How does a protein grip a surface where oily side chains sit beside backbone groups and charges that water already satisfies? It has to cover the former while replacing the hydrogen bonds it takes from the latter. That is the problem posed by this ubiquitin-like domain-containing protein from Rummeliibacillus, at a site where a strand runs beside a helix.

Target sequence: MNHKRVTIDFMQSGGGNYDIAISQKMTVKQLLQSLAASLHTSIDLNSVIKLPLKQKTMMPEDRFMDYSISNGELLVVYSEQDKKGES

Starting nanobody: QVQLVESGGGLVQAGDSLRLSCAASGRSISNYGMGWFRQALGKEREFVAVISSSGGSTYYTDSVKGRFTISRDNAKNTVYLQMNSLKPEDTAVYYCARIQLIDAGPYPIFLFVPYWGQGTQVTVSS

Predicted starting complex, target first:
Amino acid sequence: MNHKRVTIDFMQSGGGNYDIAISQKMTVKQLLQSLAASLHTSIDLNSVIKLPLKQKTMMPEDRFMDYSISNGELLVVYSEQDKKGES
Amino acid sequence: QVQLVESGGGLVQAGDSLRLSCAASGRSISNYGMGWFRQALGKEREFVAVISSSGGSTYYTDSVKGRFTISRDNAKNTVYLQMNSLKPEDTAVYYCARIQLIDAGPYPIFLFVPYWGQGTQVTVSS
Repeated sequence: MNHKRVTIDFMQSGGGNYDIAISQKMTVKQLLQSLAASLHTSIDLNSVIKLPLKQKTMMPEDRFMDYSISNGELLVVYSEQDKKGES
Repeated sequence: QVQLVESGGGLVQAGDSLRLSCAASGRSISNYGMGWFRQALGKEREFVAVISSSGGSTYYTDSVKGRFTISRDNAKNTVYLQMNSLKPEDTAVYYCARIQLIDAGPYPIFLFVPYWGQGTQVTVSS
């Protein structure tokens, strides 16, 4: 398996961050759905993931392999409806 | 509280073997998945191998498949990494960590449980 070690941050929900290793074949939606089920937390499956180190935004159907995710990447989760846009 | 201590590293030549140990103390690791990770100079820490709490499932990064074997002895509270056919690109500090394995269908997710150990250096000369 060619998993990448990343930090995922749930700043919108006031939640914490998690140090995880994920397959690059996953989509954003697949990752969030699996984490929501396992962490018993409510996550909007239409959320986007911002990549501050690459200044990119991933949509729910986007795969991590299409964004050249590297070890040490920061994944910041935002609701699609988050009017602040950035934080 | 659990403490993880990695050992067994050293300086070896390409083609050699090493066996790393990760001794846990304080609390049992039998209910946790465990993993080995490595960090080469100037690079980020990367996944090497993960073993489930029962030892029934193992996962390897592609570059080490067929050369490295993760195993565990829950009675000794210890995890091992047998490294065969070592290559210069295996040079790194190797870390042990507790893992929560999240079954996401075809794509398992490894959630890292703090803390990391201090690491053990493996240096493979050509």

Every structure and outcome here is computed, and none comes from a binding experiment. Numbering is sequential along each chain rather than by an antibody scheme. Mutations are always in the nanobody, and each round is compared with the parent sequence, the best design so far.

At the start, the nanobody's third binding loop, CDR3, pairs with the target's strand at Asp19 and Ala21, while its framework meets the target's Met1 and Arg5.

## Round 1: Position 99

What does Ile99→Leu do at the base of CDR3? The model predicts a large loss and cannot place the nanobody with confidence. Ile99 has no steady target contact, so the interface offers no explanation. Moving the side chain's branch point may disturb the loop's support.

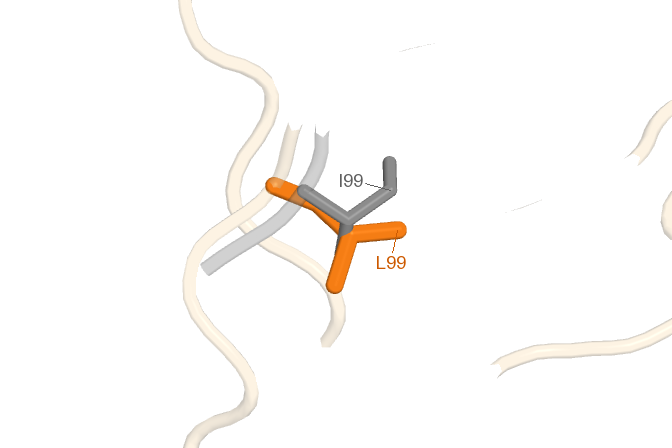
Ile99→Leu, with no target residue near enough to draw; close-ups show old side chains in gray, new ones in orange and target residues in blue. Only one of the repeated predictions is pictured each time, with dashes for its possible hydrogen bonds; the text counts only contacts that most of the models share.

## Round 2: Position 106

How about Pro106→Asp, midway along CDR3? The variant is predicted to bind more tightly and becomes the parent sequence. Neither residue steadily touches the target, and framework Phe47 even loses contact with the target's Met1. A freer backbone or the added negative charge might help, but the contacts do not say.

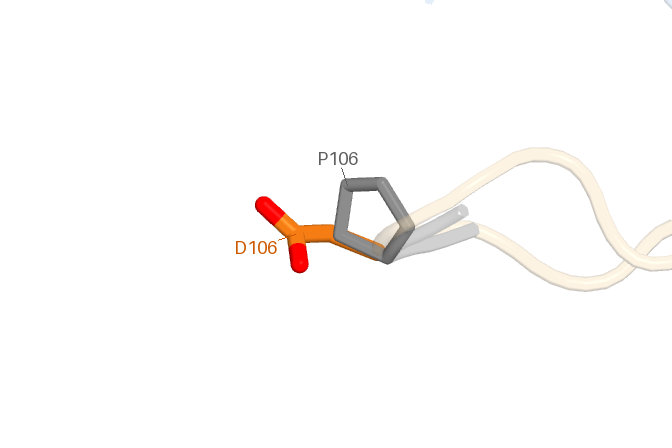
Pro106→Asp, with no target residue close enough to show.

## Round 3: Position 101

What follows from Leu101→Phe in CDR3? Binding becomes far less likely, by the model, and no reliable arrangement emerges. Leu101 has no lasting contact to lose, so perhaps the larger, rigid ring crowds the loop itself.

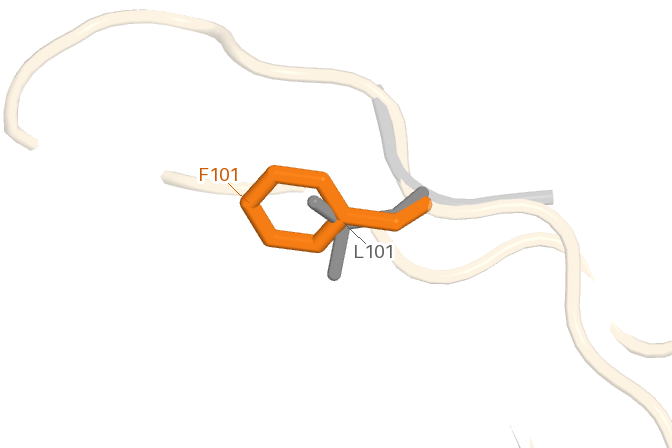
Leu101→Phe, with no target residue in drawing range.

## Round 4: Positions 107 and 110

Suppose CDR3 takes Tyr107→Asp and Phe110→Leu together? The predicted loss is large, and the complex is left uncertain. In the parent sequence, Tyr107 lies against the target's Ser23, Lys25 and Met26. Phe110 covers the target's His3 and Ala21, pairing its backbone with the latter. Losing these broad rings plausibly costs packing, though either mutation could be responsible.

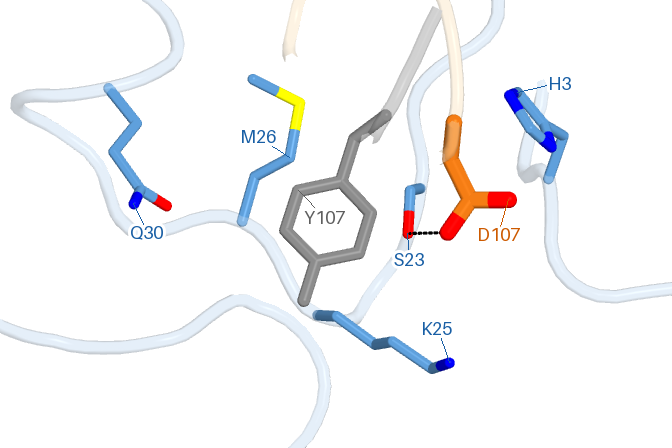
Tyr107→Asp with target residues His3, Ser23, Lys25, Met26 and Gln30.

## Round 5: Positions 59 and 102

What happens with Tyr59→Asp in CDR2 and Ile102→Thr in CDR3? Much weaker binding is predicted, with no dependable placement. Tyr59 normally rests on the target's Met1, and Ile102 on Ser34 and Ser38 of its helix. Both replacements are smaller and more polar, so either may cover its patch less well.

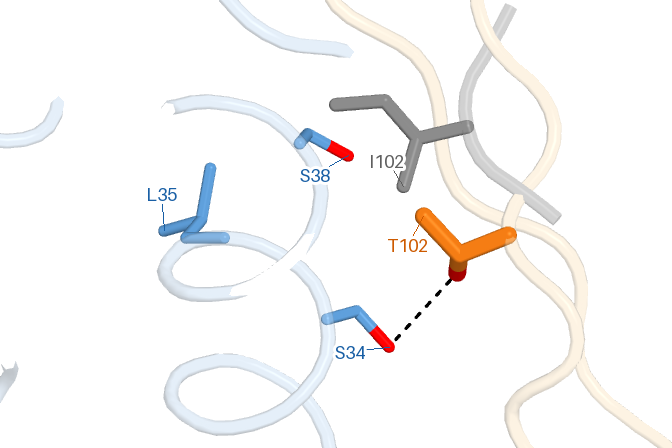
Ile102→Thr with the target's Ser34, Leu35 and Ser38.

## Round 6: Positions 104 and 111

How do Ala104→Met and Leu111→Phe fare in CDR3? They bring a large predicted loss, and the model settles on no clear complex. Ala104 only grazes the target's Met26 and Ser34, while Leu111 fits against its Tyr18 and Ile20. Extra hydrophobic bulk helps only where there is room, and one or both positions may lack it.

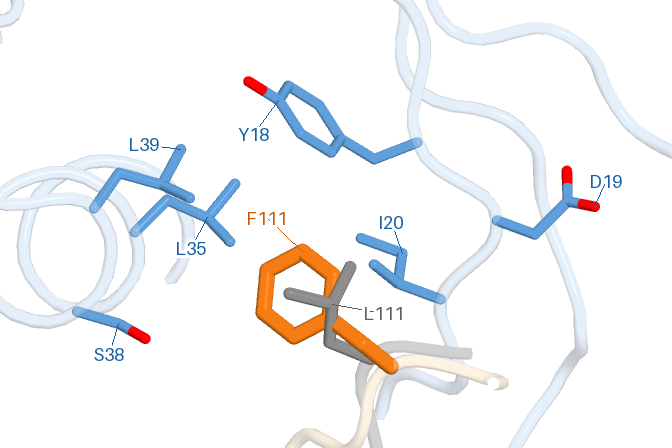
Leu111→Phe with target residues including Tyr18, Ile20, Leu35 and Leu39.

## Round 7: Position 99

What does Ile99→Leu do now that Asp106 is present? Again the nanobody is predicted to bind much more weakly. This time there is a structure to inspect. Leu99 stays off the target, yet framework Glu44 and Arg45 lose packing on the target's Gly72 and Arg5, and Asp62 loses its backbone pairing with the target's Met1. Such distant effects suggest that position 99 influences how the whole nanobody sits.

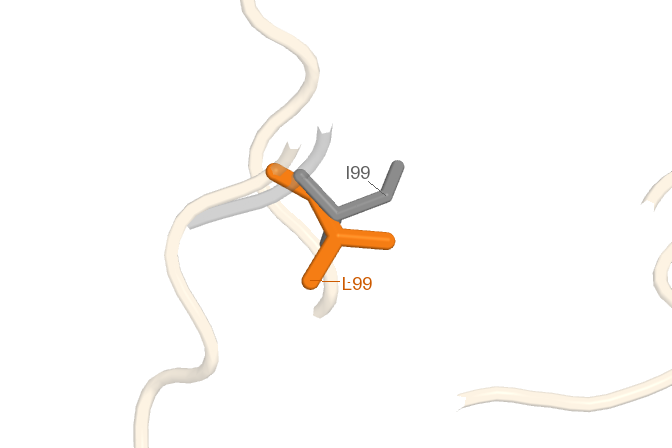
Ile99→Leu, with no target residue near enough to appear.

## Round 8: Positions 108 and 109

What comes of Pro108→Ala with Ile109→Ala in CDR3? The model finds binding far less likely and gives no trustworthy structure. Pro108 touches the target's Met1 and His3, with a backbone hydrogen bond to His3. Ile109 reaches the target's hydrophobic cluster of Ile20, Ile22, Met26, Leu31 and Leu35. Alanine probably leaves that space unfilled, although the lost proline may matter too.

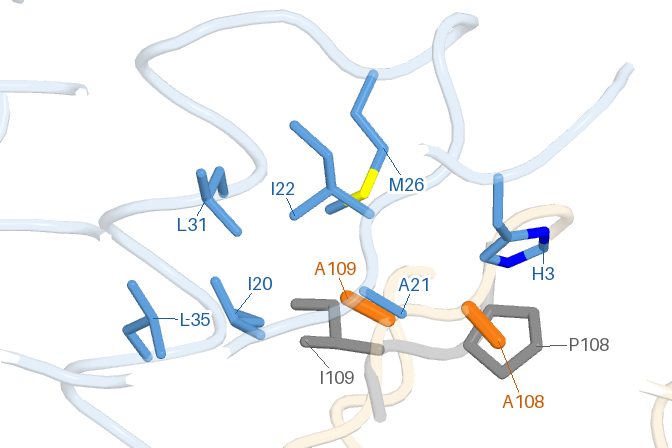
Ile109→Ala and Pro108→Ala with target residues including His3, Ile20, Ile22 and Leu31.

## Round 9: Position 108

And Pro108→His on its own? This too is a large predicted loss, with the binding geometry unresolved. Histidine keeps the backbone carbonyl available for bonding to the target's His3, but lacks proline's constraint. The compact ring probably shapes the loop while fitting against the target's Met1 and His3.

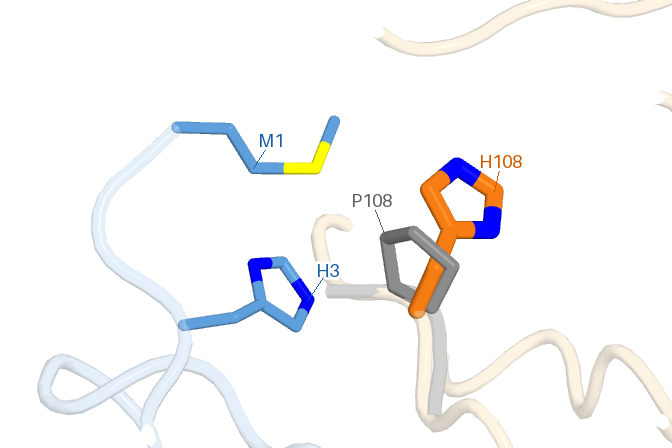
Pro108→His with the target's Met1 and His3.

## Round 10: Positions 100 and 101

Where do Gln100→Lys and Leu101→Ile take the design? They give a predicted gain, and both enter the parent sequence. Gln100 only brushes the target's Ser38, whereas Lys100 hydrogen-bonds to its backbone. A long, positively charged side chain suits the carbonyls exposed near a helix end. Ile101 stays clear of the target, but its share of the gain cannot be separated.

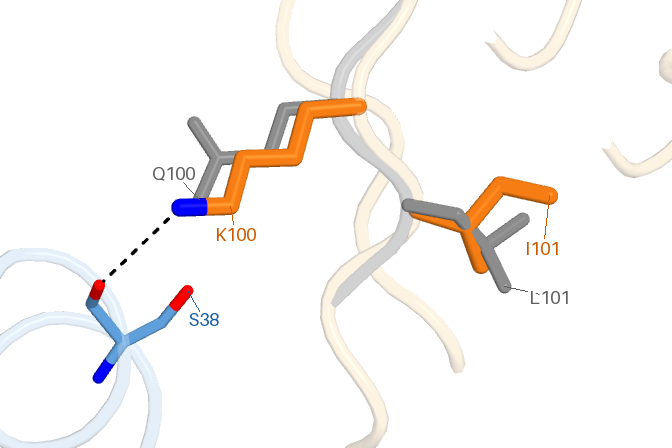
Gln100→Lys and Leu101→Ile with the target's Ser38.

## Round 11: Positions 59 and 107

What should we expect from Tyr59→Ala with Tyr107→Trp? Predicted binding is much weaker, and the model cannot orient the partners reliably. Alanine removes the ring that meets the target's Met1, while tryptophan may be too large for tyrosine's place on the target's Ser23, Lys25 and Met26. Either could account for the loss.

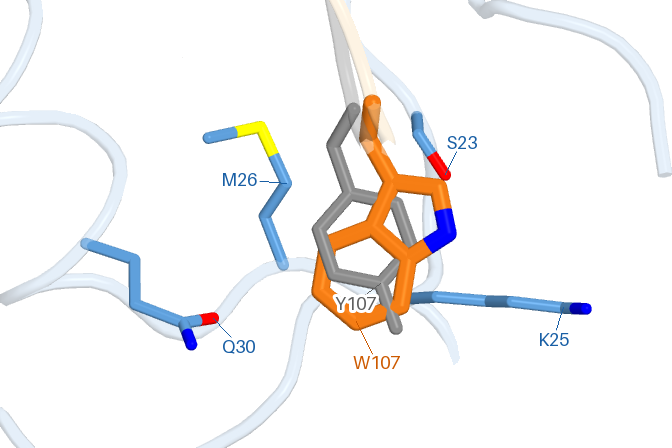
Tyr107→Trp with the target's Ser23, Lys25, Met26 and Gln30.

## Round 12: Positions 108 and 110

What if Pro108→Asp accompanies Phe110→Leu? The pair is far less likely to bind, by the model, and yields no convincing complex. A charge replaces the proline against the target's Met1, and a smaller side chain replaces the ring on its His3 and Ala21. Since histidine alone at 108 is so costly, losing proline may suffice, leaving the effect of Leu110 unknown.

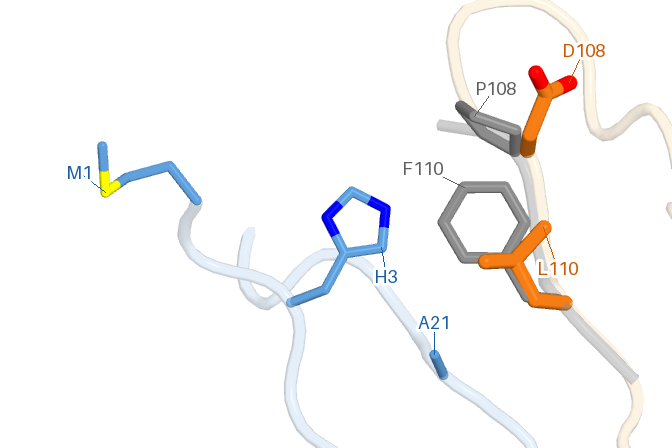
Phe110→Leu and Pro108→Asp with the target's Met1, His3 and Ala21.

## Round 13: Positions 103 and 110

How does CDR3 respond to Asp103→Pro and Phe110→Ser? A large loss is predicted, with the nanobody's position in doubt. Asp103 scarcely reaches the target's Ser34, but proline would restrict the loop's backbone. Serine, meanwhile, is too small to cover the target's His3 and Ala21 as Phe110 does. The two effects cannot be told apart.

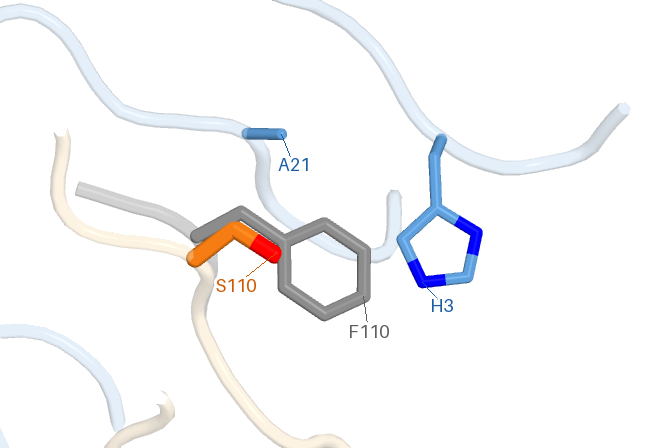
Phe110→Ser with the target's His3 and Ala21.

## Round 14: Positions 103 and 106

What about Asp103→Asn with Asp106→Arg? The design is predicted to bind far more weakly. The aspartates only skim the target's Ser34 and Met1, respectively, and neither replacement makes a steady contact, so contacts explain little. The loop does become more positive, which may be unwelcome near the target's Lys25 and amino terminus.

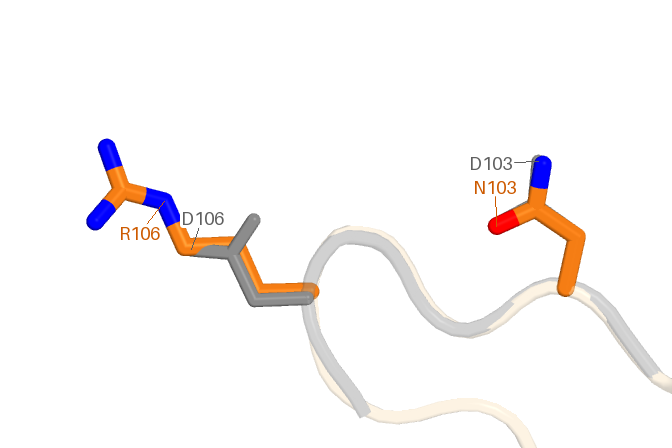
Asp103→Asn and Asp106→Arg, with no target residue close enough to draw.

## Round 15: Position 113

What is the effect of Val113→Ser, late in CDR3? It is a predicted loss, though milder than the earlier ones. Neither side chain steadily meets the target, and neighboring Phe112 actually gains packing on the target's Ile20. Valine may support the loop from within, but the contacts leave the result unexplained.

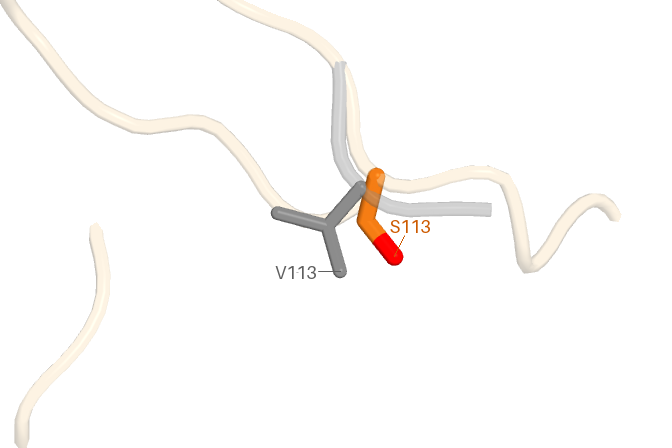
Val113→Ser, with no target residue within drawing distance.

## Round 16: Positions 101 and 103

How do Ile101→Phe and Asp103→Pro behave together? The model makes binding much less likely. Phe101 stays off the target, and Pro103 only grazes its Ser34 and Ser38. Farther away, framework Asp62 loses its backbone bond to the target's Met1, and Arg45 comes close to the like charge of the target's Arg5. A reshaped loop may be shifting the framework, consistent with the earlier loss from Phe101 alone.

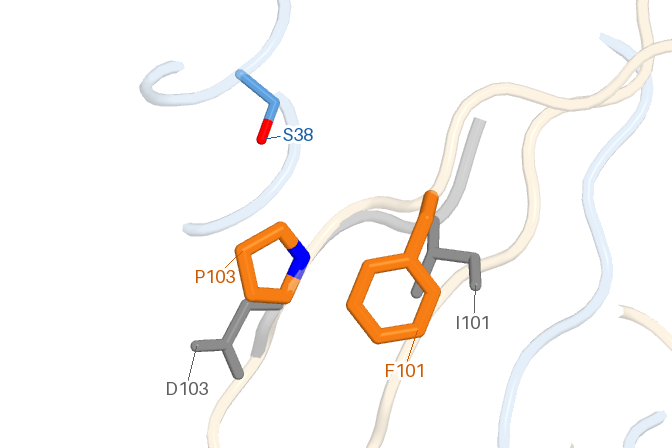
Asp103→Pro and Ile101→Phe with the target's Ser38.

## Round 17: Positions 111 and 112

What results from Leu111→Tyr and Phe112→Asp? The predicted loss is large, and no credible arrangement appears. Leu111 nestles against the target's Tyr18 and Ile20, where tyrosine may not fit. Phe112 lies on the target's Arg5 and Asp19 and pairs backbones with Asp19. An aspartate there might attract the arginine, but would also face a like charge and give up hydrophobic cover.

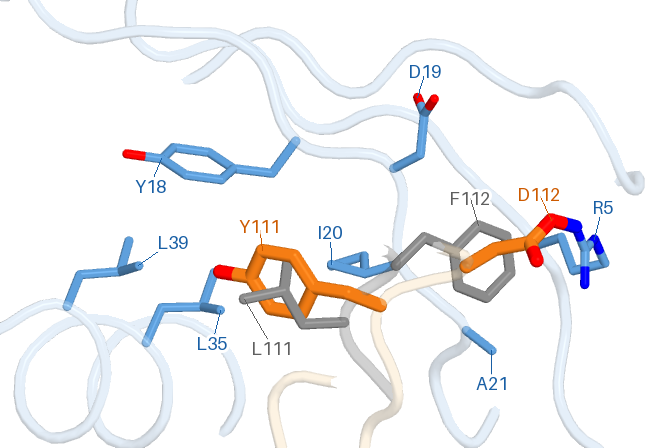
Leu111→Tyr and Phe112→Asp with target residues including Arg5, Tyr18, Asp19 and Ile20.

## Round 18: Positions 100 and 102

What happens when Lys100→Gln joins Ile102→Leu? Binding is predicted to be much weaker. Gln100 loses the hydrogen bond to the target's Ser38, and Leu102 keeps contact with Ser38 but not Ser34. Framework Arg45 and Asp62 also lose contacts with the target's Arg5 and Met1. This fits a useful role for lysine, without isolating it.

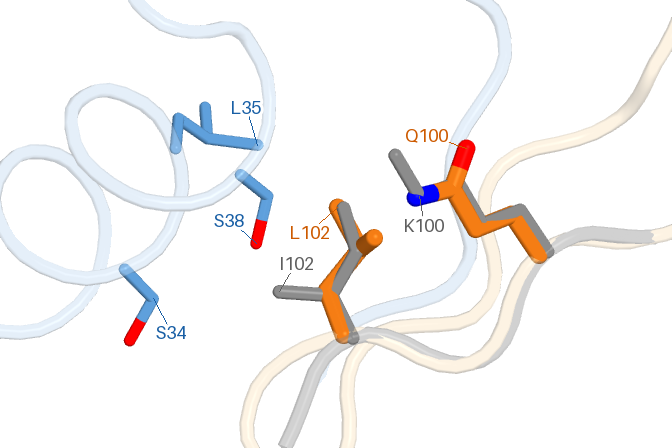
Ile102→Leu and Lys100→Gln with the target's Ser34, Leu35 and Ser38.

## Round 19: Positions 31 and 112

How does Asn31→Thr in CDR1 combine with Phe112→Ile? The nanobody is predicted to bind more tightly, and both mutations are kept. Position 31 makes no steady target contact either way. Ile112 preserves the packing on the target's Arg5 and Asp19 and the backbone pairing, while also reaching its Ile20. Framework Arg45 gains a backbone hydrogen bond to the target's Arg5. Isoleucine's preference for strands offers a plausible reason, though Thr31 may contribute.

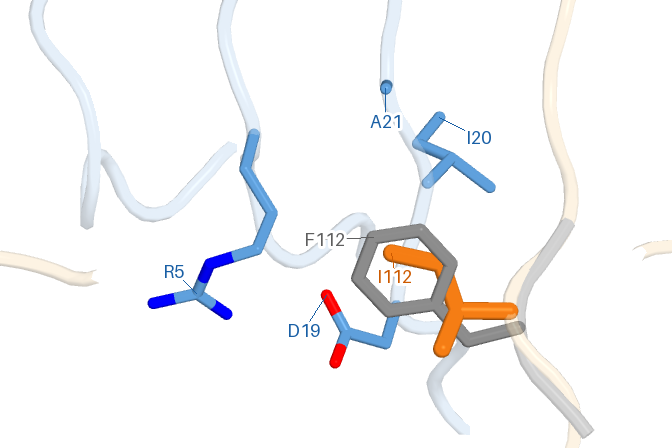
Phe112→Ile with the target's Arg5, Asp19, Ile20 and Ala21.

## What the target asks of a binder

The best design carries Asn31→Thr, Gln100→Lys, Leu101→Ile, Pro106→Asp and Phe112→Ile. It is predicted to bind far more tightly than the starting nanobody, with a confidently modelled interface.

Final sequence: QVQLVESGGGLVQAGDSLRLSCAASGRSISTYGMGWFRQALGKEREFVAVISSSGGSTYYTDSVKGRFTISRDNAKNTVYLQMNSLKPEDTAVYYCARIKIIDAGDYPIFLIVPYWGQGTQVTVSS

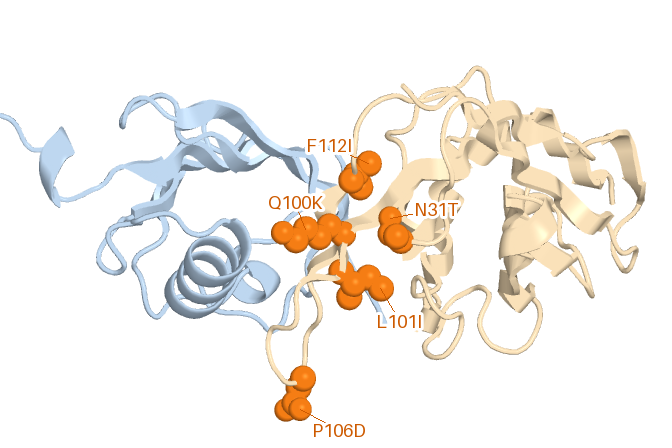
The final complex, with the target in pale blue, the nanobody in pale orange and side chains that differ from the start as orange spheres.

The predictions favor a CDR3 that pairs its backbone with the target's Asp19 and Ala21 and presents closely fitting hydrophobic side chains. Ile109 fills the space between strand and helix, Leu111 and Ile112 meet the target's Ile20, and Pro108 and the rings of Tyr107 and Phe110 cover the rim. At the target's helix, the favored pair is Ile102 for packing and Lys100 for hydrogen bonding to Ser38. The nanobody's Glu44 forms a salt bridge with the target's Arg5, while Tyr59, Tyr60 and Asp62 hold the target's Met1.

Away from the main contacts, the model favors branched aliphatic residues at 99, 101 and 113, and aspartates at 103 and 106. It argues against leucine at 99, phenylalanine at 101, serine at 113 and replacing Pro108. With less certainty, because those mutations come in pairs, it also discourages aromatic bulk at 111, proline at 103, a more positive loop tip, and small or charged substitutes for the hydrophobic contacts.